# Reshaping a nanobody interface against a clostridial UPF0102 protein

The starting design was a nanobody (VHH) modelled against the UPF0102 protein J0B03_01075 from Clostridia. All structures and outcomes here came from computation, not from experiment. Residues are numbered sequentially along each chain rather than by an antibody scheme.

Starting nanobody: QVQLQESGGGLVQPGSSLRLSCAASGFGFKFFAMHWVRQAPGKGPEWVSSISPRPDDTNYATSVKGRFSISRDNPSKTLYLQMNSLRPEDSAVYYCAASPPIKDVRENGDFLYRGQGTQVTVSS

Target: MDRIKIGKAGEEEACGYLKNKGYTIVAQNFRCRHGEVDIVATQGEDLVFIEVKTRNNRNFGRPCEAVGWKKQRHIQKTAMFYLTKYGSVEMNVRFDVVEVEKEGIHHIENAFPYQMF

Computed backbone of the complex, before any changes:
């Protein structure tokens, strides 16, 4: 429960930040059989898949890595599922990371490529 | 600055046709499922029809199936409702609405955006 409450608080803060920057939130906690992504949003002509990282405890990854390779692949597969079911191949897709920290939010646009190939 | 602006309502006789339009602006229209919802005086809102973003999937309330046709034009950011064989019970304010495509809005009416509506009155 505490992990869920802390993660949800971080996601809500990220959503507020994104809305203030002109994003429209399309989904939160979007899941399919291949993976999950924390936020799906739109900005202009872009469909943006966003992973939220929060500082929850002392188990930190390396400072230069926002999202590991395995997680990136799962998010990319989740985006493909979304496009297949709800979108089209002509849509511009972007992957972002939003880090929610005590001092504020660090938003990394285009954190990793859409191309899986 | 999000706007959904309905038009095309009016006063018509039973059996007539009307075409409603909804002009959208201020959001990424092509990413959203679009809906028509109607509300008659003294009643709760009633879902009428939905169309997917692509748009390859349409759904209709049983009360309008076969008589109404939903469509959209993504380049012009416009949603349409062709209403044929209108009946007095179709009289209502018709609202254009948008939702994330993954959300089932047919029962709870939890839309992200909703317009101000256009009045349709069908009477003899």
């Amino acid at each position: 429960m505490d992990r869920i409450k802390i993660g949800k608080a971080g996601e809500e803060e990220a959503c507020g930040y994104l809305k203030n920057k002109g994003y429209t939130i399309v989904a939160q906690n979007f899941r399919c059989r291949h993976g999950e992504v924390d936020i799906v949003a739109t900005q202009g002509e872009d469909l943006v898949f966003i992973e939220v990282k929060t500082r929850n405890n002392r188990n930190f990854g390396r400072p230069c890595e926002a999202v590991g390779w395995k997680k990136q692949r799962h998010i990319q597969k989740t985006a493909m599922f979304y496009l297949t079911k709800y979108g089209s191949v002509e849509m511009n897709v972007r992957f972002d990371v939003v880090e929610v920290e005590k001092e504020g939010i660090h938003h990394i646009e285009n954190a990793f490529p859409y191309q899986m190939f | 600055q999000v706007q959904l602006q309905e038009s095309g309502g009016g006063l018509v006789q039973p059996g007539s046709s009307l075409r409603l339009s909804c002009a959208a602006s201020g959001f990424g229209f092509k990413f959203f499922a679009m809906h028509w919802v109607r509300q008659a005086p003294g009643k709760g809102p009633e879902w009428v029809s939905s169309i997917s973003p692509r748009p390859d999937d349409t759904n209709y309330a049983t009360s309008v199936k076969g008589r109404f046709s939903i469509s959209r034009d993504n380049p012009s950011k416009t949603l349409y409702l062709q209403m044929n064989s209108l009946r007095p019970e179709d009289s209502a304010v018709y609202y254009c609405a948008a939702s994330p495509p993954i959300k089932d809005v047919r029962e709870n009416g939890d839309f992200l955006y909703r317009g101000q509506g256009t009045q349709v009155t069908v009477s003899s």

In the binder's CDR1, Lys30 formed a salt bridge with target Glu45, while Phe31 and Phe32 lay against strands and loops of the target. Arg54 in CDR2 hydrogen-bonded to the target backbone at Thr84 and Gly87, where a helix ends. CDR3 spanned that helix's Tyr86 and the target strand residues Thr24, Val26, Ala27 and Phe30.

## CDR1 and CDR2 against the helix and strands

Round 1 changed binder Ser52, which had no steady target contact, to Met. Introducing Met was predicted to raise binding, and this variant became the current lead. Met52 rested against target Tyr86, while binder Tyr113 lost its hydrogen bond and packing with target Thr24. The longer, nonpolar side chain probably helped by reaching a ring that serine could not.

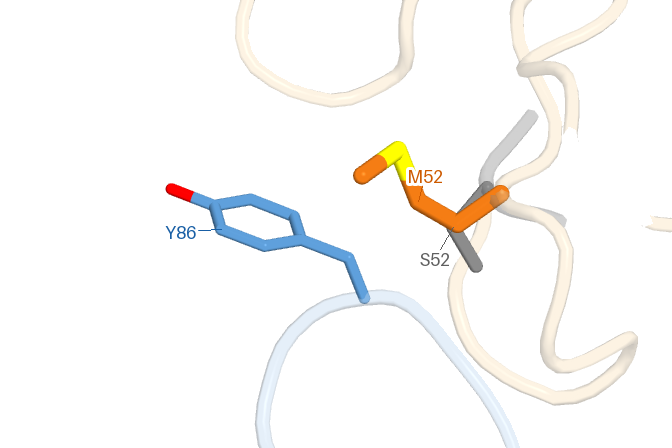
Ser52 to Met beside target Tyr86, with the old side chain gray, the new one orange and the target residue blue. Throughout, dashed lines are the polar contacts of just the one model drawn; the discussion ignores those that don't recur across predictions.

Round 2 changed binder Lys30, the partner of target Glu45, to Phe, and Pro53, which lay against target Tyr86, to Ala. The computed verdict was strongly destabilizing for binding. No reliable bound arrangement emerged. Losing either the charge pair or proline's rigid ring could have been responsible.

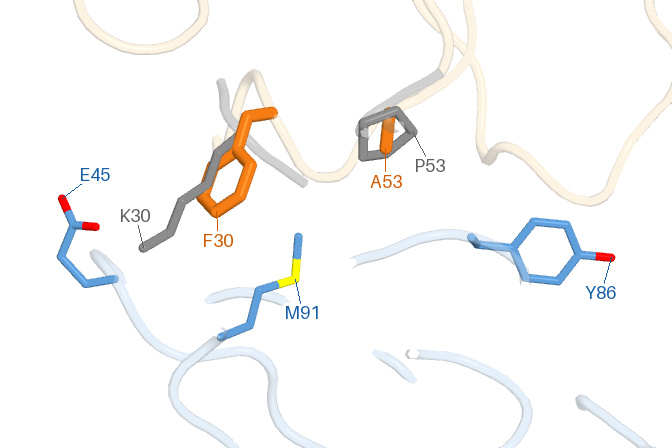
Lys30 to Phe and Pro53 to Ala, with target Glu45, Tyr86 and Met91.

Round 3 changed binder Phe32, which leaned on target Thr24 and Val26, to Leu. As a result, predicted affinity increased, and Leu32 joined Met52 in the current lead. Leucine only grazed target Val26, so the contacts did not explain the gain.

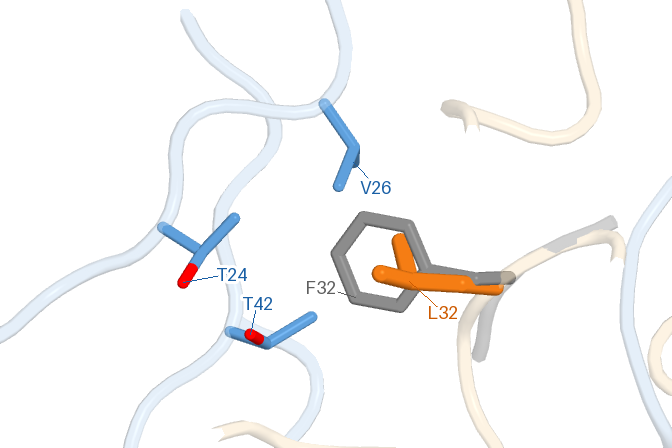
Phe32 to Leu, with target Thr24, Val26 and Thr42.

Round 4 changed binder Phe31 to Met. Its ring had nestled among target Thr42, Glu45, Asp46, Leu47 and Met91. Introducing Met was predicted to lower binding sharply, and the nanobody could no longer be placed with confidence. Methionine is also hydrophobic, which suggested that this site needed the ring's flat, rigid shape too.

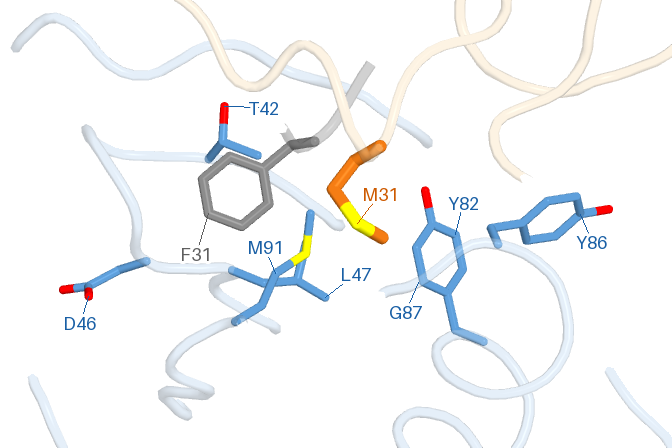
Phe31 to Met, with target residues including Thr42, Asp46, Leu47 and Met91.

Round 5 changed binder Asp56 to Gly and, in CDR3, Ser99 to Ala. Neither had touched the target consistently. The modelled verdict was roughly neutral for binding, and the current lead stayed. The new residues made no steady contact either, and binder Met52 lost its packing against target Tyr86.

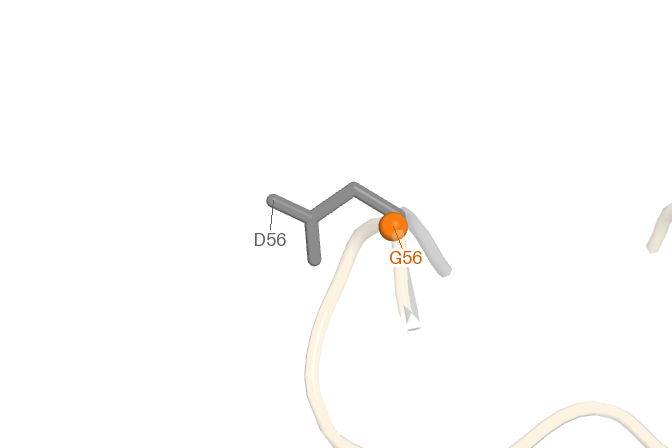
Asp56 to Gly, with no target residue near enough to draw.

Round 6 changed binder Lys30 to Arg and Arg54 to Asp. The lysine had paired with target Glu45, and the arginine had hydrogen-bonded to the backbone of target Thr84. With both changes, predicted affinity decreased steeply, and no dependable pose was found. Aspartate cannot donate that hydrogen bond, and negative charge generally suits a helix's C-terminal end poorly, although this round did not separate the two changes.

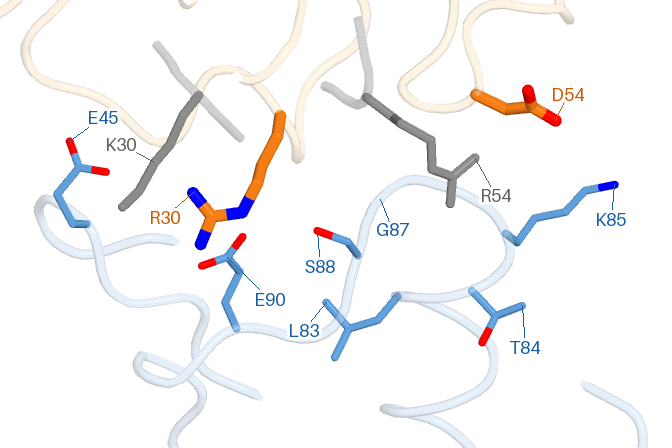
Lys30 to Arg and Arg54 to Asp, with target residues including Glu45, Thr84 and Gly87.

## CDR3 around target Tyr86

Round 7 changed binder Pro101, which sat against target Tyr86, to Ile, and Tyr113, which brushed target Thr24, to Arg. Introducing the pair was predicted to lower binding greatly. The complex could not be modelled reliably. Removing proline may have loosened the loop, but the new charge could also have contributed.

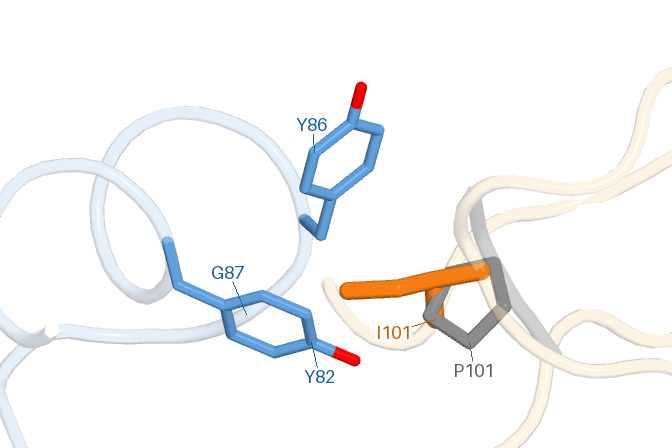
Pro101 to Ile, laid onto the earlier design's pose, with target Tyr82, Tyr86 and Gly87.

Round 8 changed binder Ile102, which contacted target Phe30 and Tyr86, to Val. The computed effect was about neutral for binding, so the current lead kept isoleucine. Valine met both rings and also target Ala27. A slightly smaller branched, nonpolar side chain apparently served equally well.

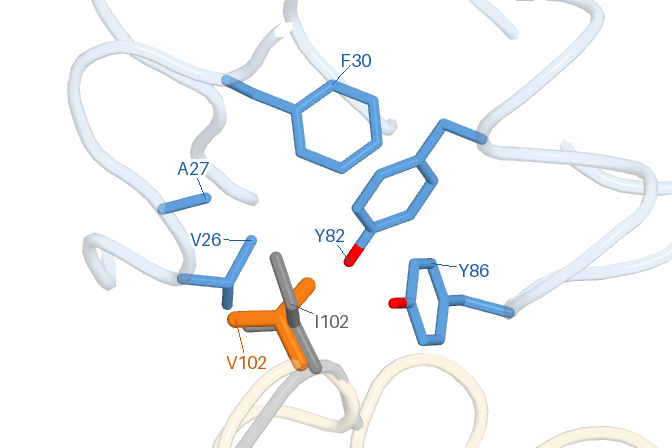
Ile102 to Val, with target Val26, Ala27, Phe30, Tyr82 and Tyr86.

Round 9 changed the same Ile102 to Asp. As a result, predicted affinity decreased sharply. Aspartate kept contact with target Tyr86 but not Phe30. Elsewhere, binder Pro53 came away from target Tyr86, and binder Leu32 settled against target Val26. Placing a charge on this largely nonpolar patch probably carried a heavy desolvation cost.

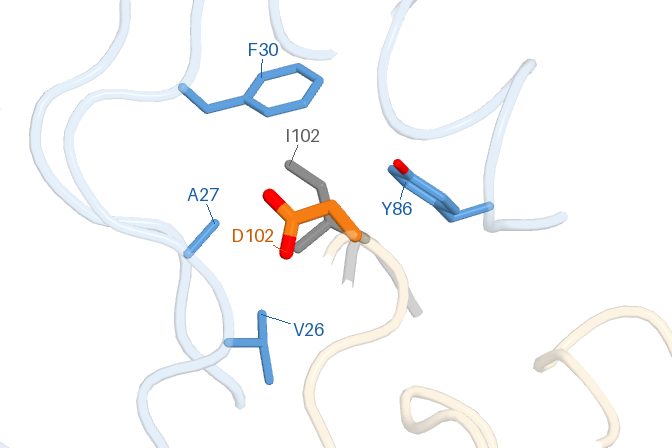
Ile102 to Asp, with target Val26, Ala27, Phe30 and Tyr86.

## The packing sites of CDR1 and CDR3, and their surroundings

Round 10 changed binder Phe31, seated between target Met91 and the stretch from Thr42 to Leu47, to Arg. Introducing Arg was predicted to lower binding severely. No trustworthy pose remained, despite the nearby target acids Glu45 and Asp46. Like methionine, arginine seemed unable to reproduce the aromatic ring's fit.

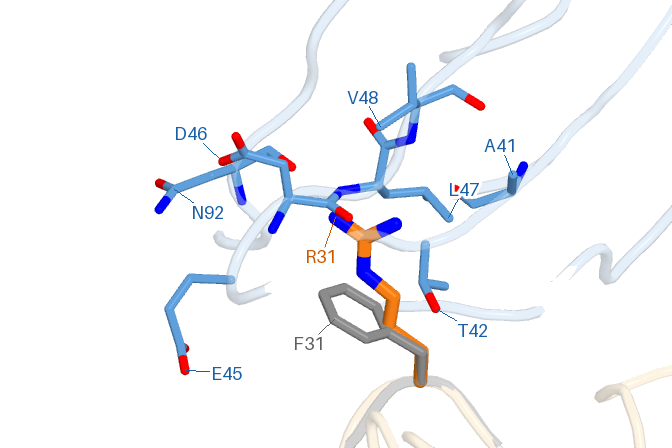
Phe31 to Arg, laid onto the earlier design's pose, with target residues including Thr42, Glu45, Asp46 and Leu47.

Round 11 changed binder Asp56, which had no steady contact, to Gly, and Ile102, against target Phe30 and Tyr86, to Phe. The modelled verdict was strongly destabilizing for binding. Phe102 kept those partners and added target Ala27 and Tyr82, and binder Tyr113 met target Thr24. However, binder Met52 and Pro53 both lost target Tyr86. Either the bulkier ring or the flexible glycine might have unsettled CDR2.

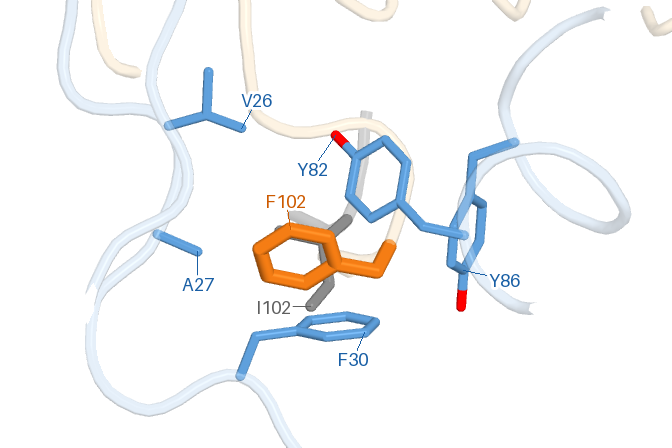
Ile102 to Phe, with target Val26, Ala27, Phe30, Tyr82 and Tyr86.

Round 12 changed binder Ser99 to Ala and Gly109 to Leu, both CDR3 positions without lasting target contact. As a result, predicted affinity increased, and both changes entered the current lead. Neither new residue touched the target steadily, so contacts offered no explanation. An effect on loop shape was plausible, but neither change was tested alone.

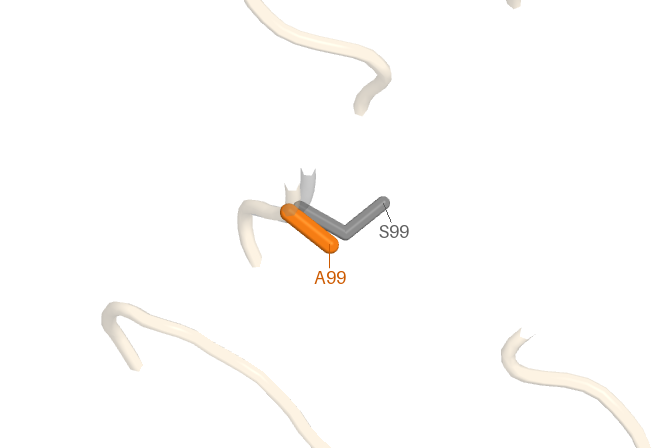
Ser99 to Ala, with no target residue close enough to show.

Round 13 changed binder Pro101, still against target Tyr86, to Val. Introducing Val was predicted to lower binding greatly. Valine nevertheless kept that contact, while binder Ile102 gained target Ala27 and binder Tyr113 gained packing with target Thr24. Contacts did not account for the loss. Proline's restraint on the backbone probably mattered, which would also fit round 7.

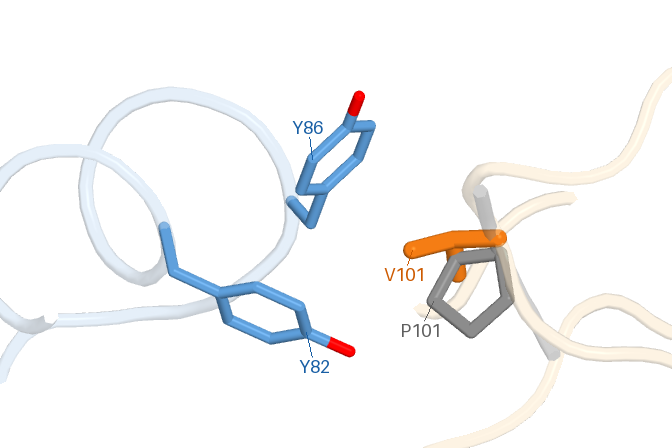
Pro101 to Val, with target Tyr82 and Tyr86.

Round 14 changed binder Ile102, the neighbour of target Phe30 and Tyr86, to Phe, this time alone. The change was computed to be strongly destabilizing for binding. The ring reached target Val26, Ala27 and Tyr82 as well as the old partners, so wider contact did not mean a better fit. Since valine had been tolerated, phenylalanine was probably too bulky or unsuitably shaped.

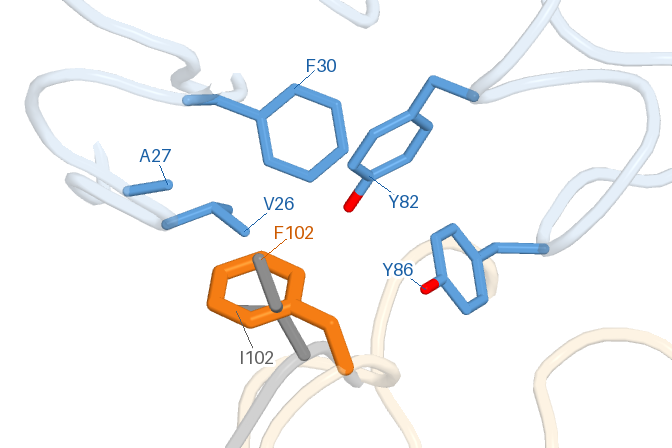
Ile102 to Phe, shown among target Val26, Ala27, Phe30, Tyr82 and Tyr86.

## Target Glu45 and the strand around Val26

Round 15 changed binder Lys30, salt-bridged to target Glu45, to Arg, and Leu112, which skimmed target Thr24 and Ile25, to Val. With these changes, predicted affinity decreased. Arg30 kept the bridge and added a hydrogen bond to that glutamate's backbone. Val112 brushed only target Thr24, against which binder Tyr113 now packed. These contacts did not explain the decline, and either change could have caused it.

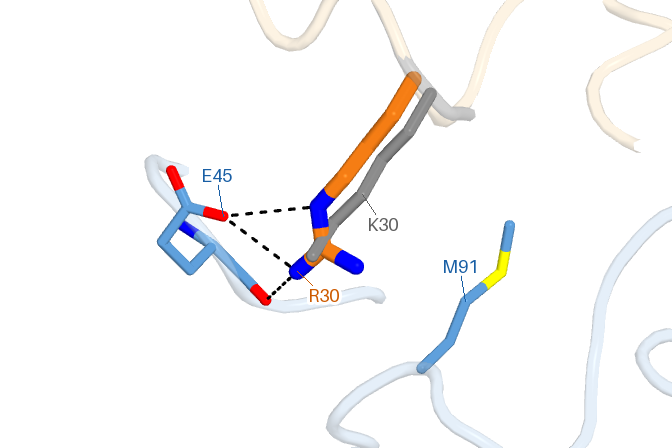
Lys30 to Arg, with target Glu45 and Met91.

Round 16 changed binder Pro100, which rested on target Val26, to Met. Introducing Met was predicted to lower binding sharply, and the nanobody's placement became uncertain. A long, flexible side chain probably replaced neither proline's compact fit nor its hold on the loop.

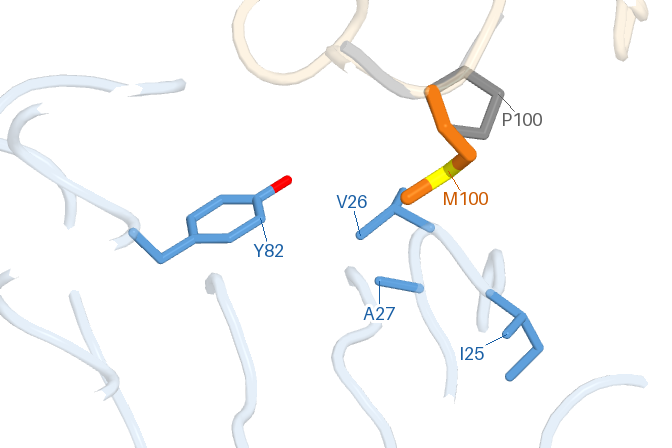
Pro100 to Met, laid onto the earlier design's pose, with target Ile25, Val26, Ala27 and Tyr82.

## The whole interface

The best design was the lead from round 12, carrying Phe32 to Leu, Ser52 to Met, Ser99 to Ala and Gly109 to Leu. It was predicted to bind far better than the starting design, and its interface was modelled with confidence.

Final nanobody: QVQLQESGGGLVQPGSSLRLSCAASGFGFKFLAMHWVRQAPGKGPEWVSSIMPRPDDTNYATSVKGRFSISRDNPSKTLYLQMNSLRPEDSAVYYCAAAPPIKDVRENLDFLYRGQGTQVTVSS

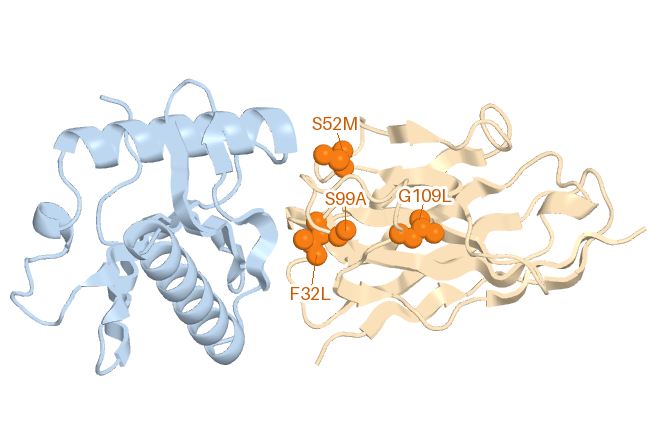
The final complex, with the target pale blue, the binder pale orange and the side chains that differ from the start as orange spheres.

In the binder's CDR1, the predictions favored an aromatic Phe31 against the target patch around Leu47 and Met91, and Leu over Phe at position 32. They also favored keeping binder Lys30 opposite target Glu45 and binder Arg54 at the backbone of target Thr84 and Gly87, although both were only ever changed alongside another residue.

Target Tyr86 was best served by nonpolar packing from binder Met52, Pro53, Pro101 and Ile102, with binder Pro100 on target Val26 nearby. Position 102 suited a branched aliphatic side chain, either Ile or Val. Binder Ala99 and Leu109 were favored as a pair, despite making no steady target contact.

The predictions argued against Met or Arg at binder position 31, against Asp or Phe at 102, and against replacing Pro100 or Pro101, even where a replacement added contacts.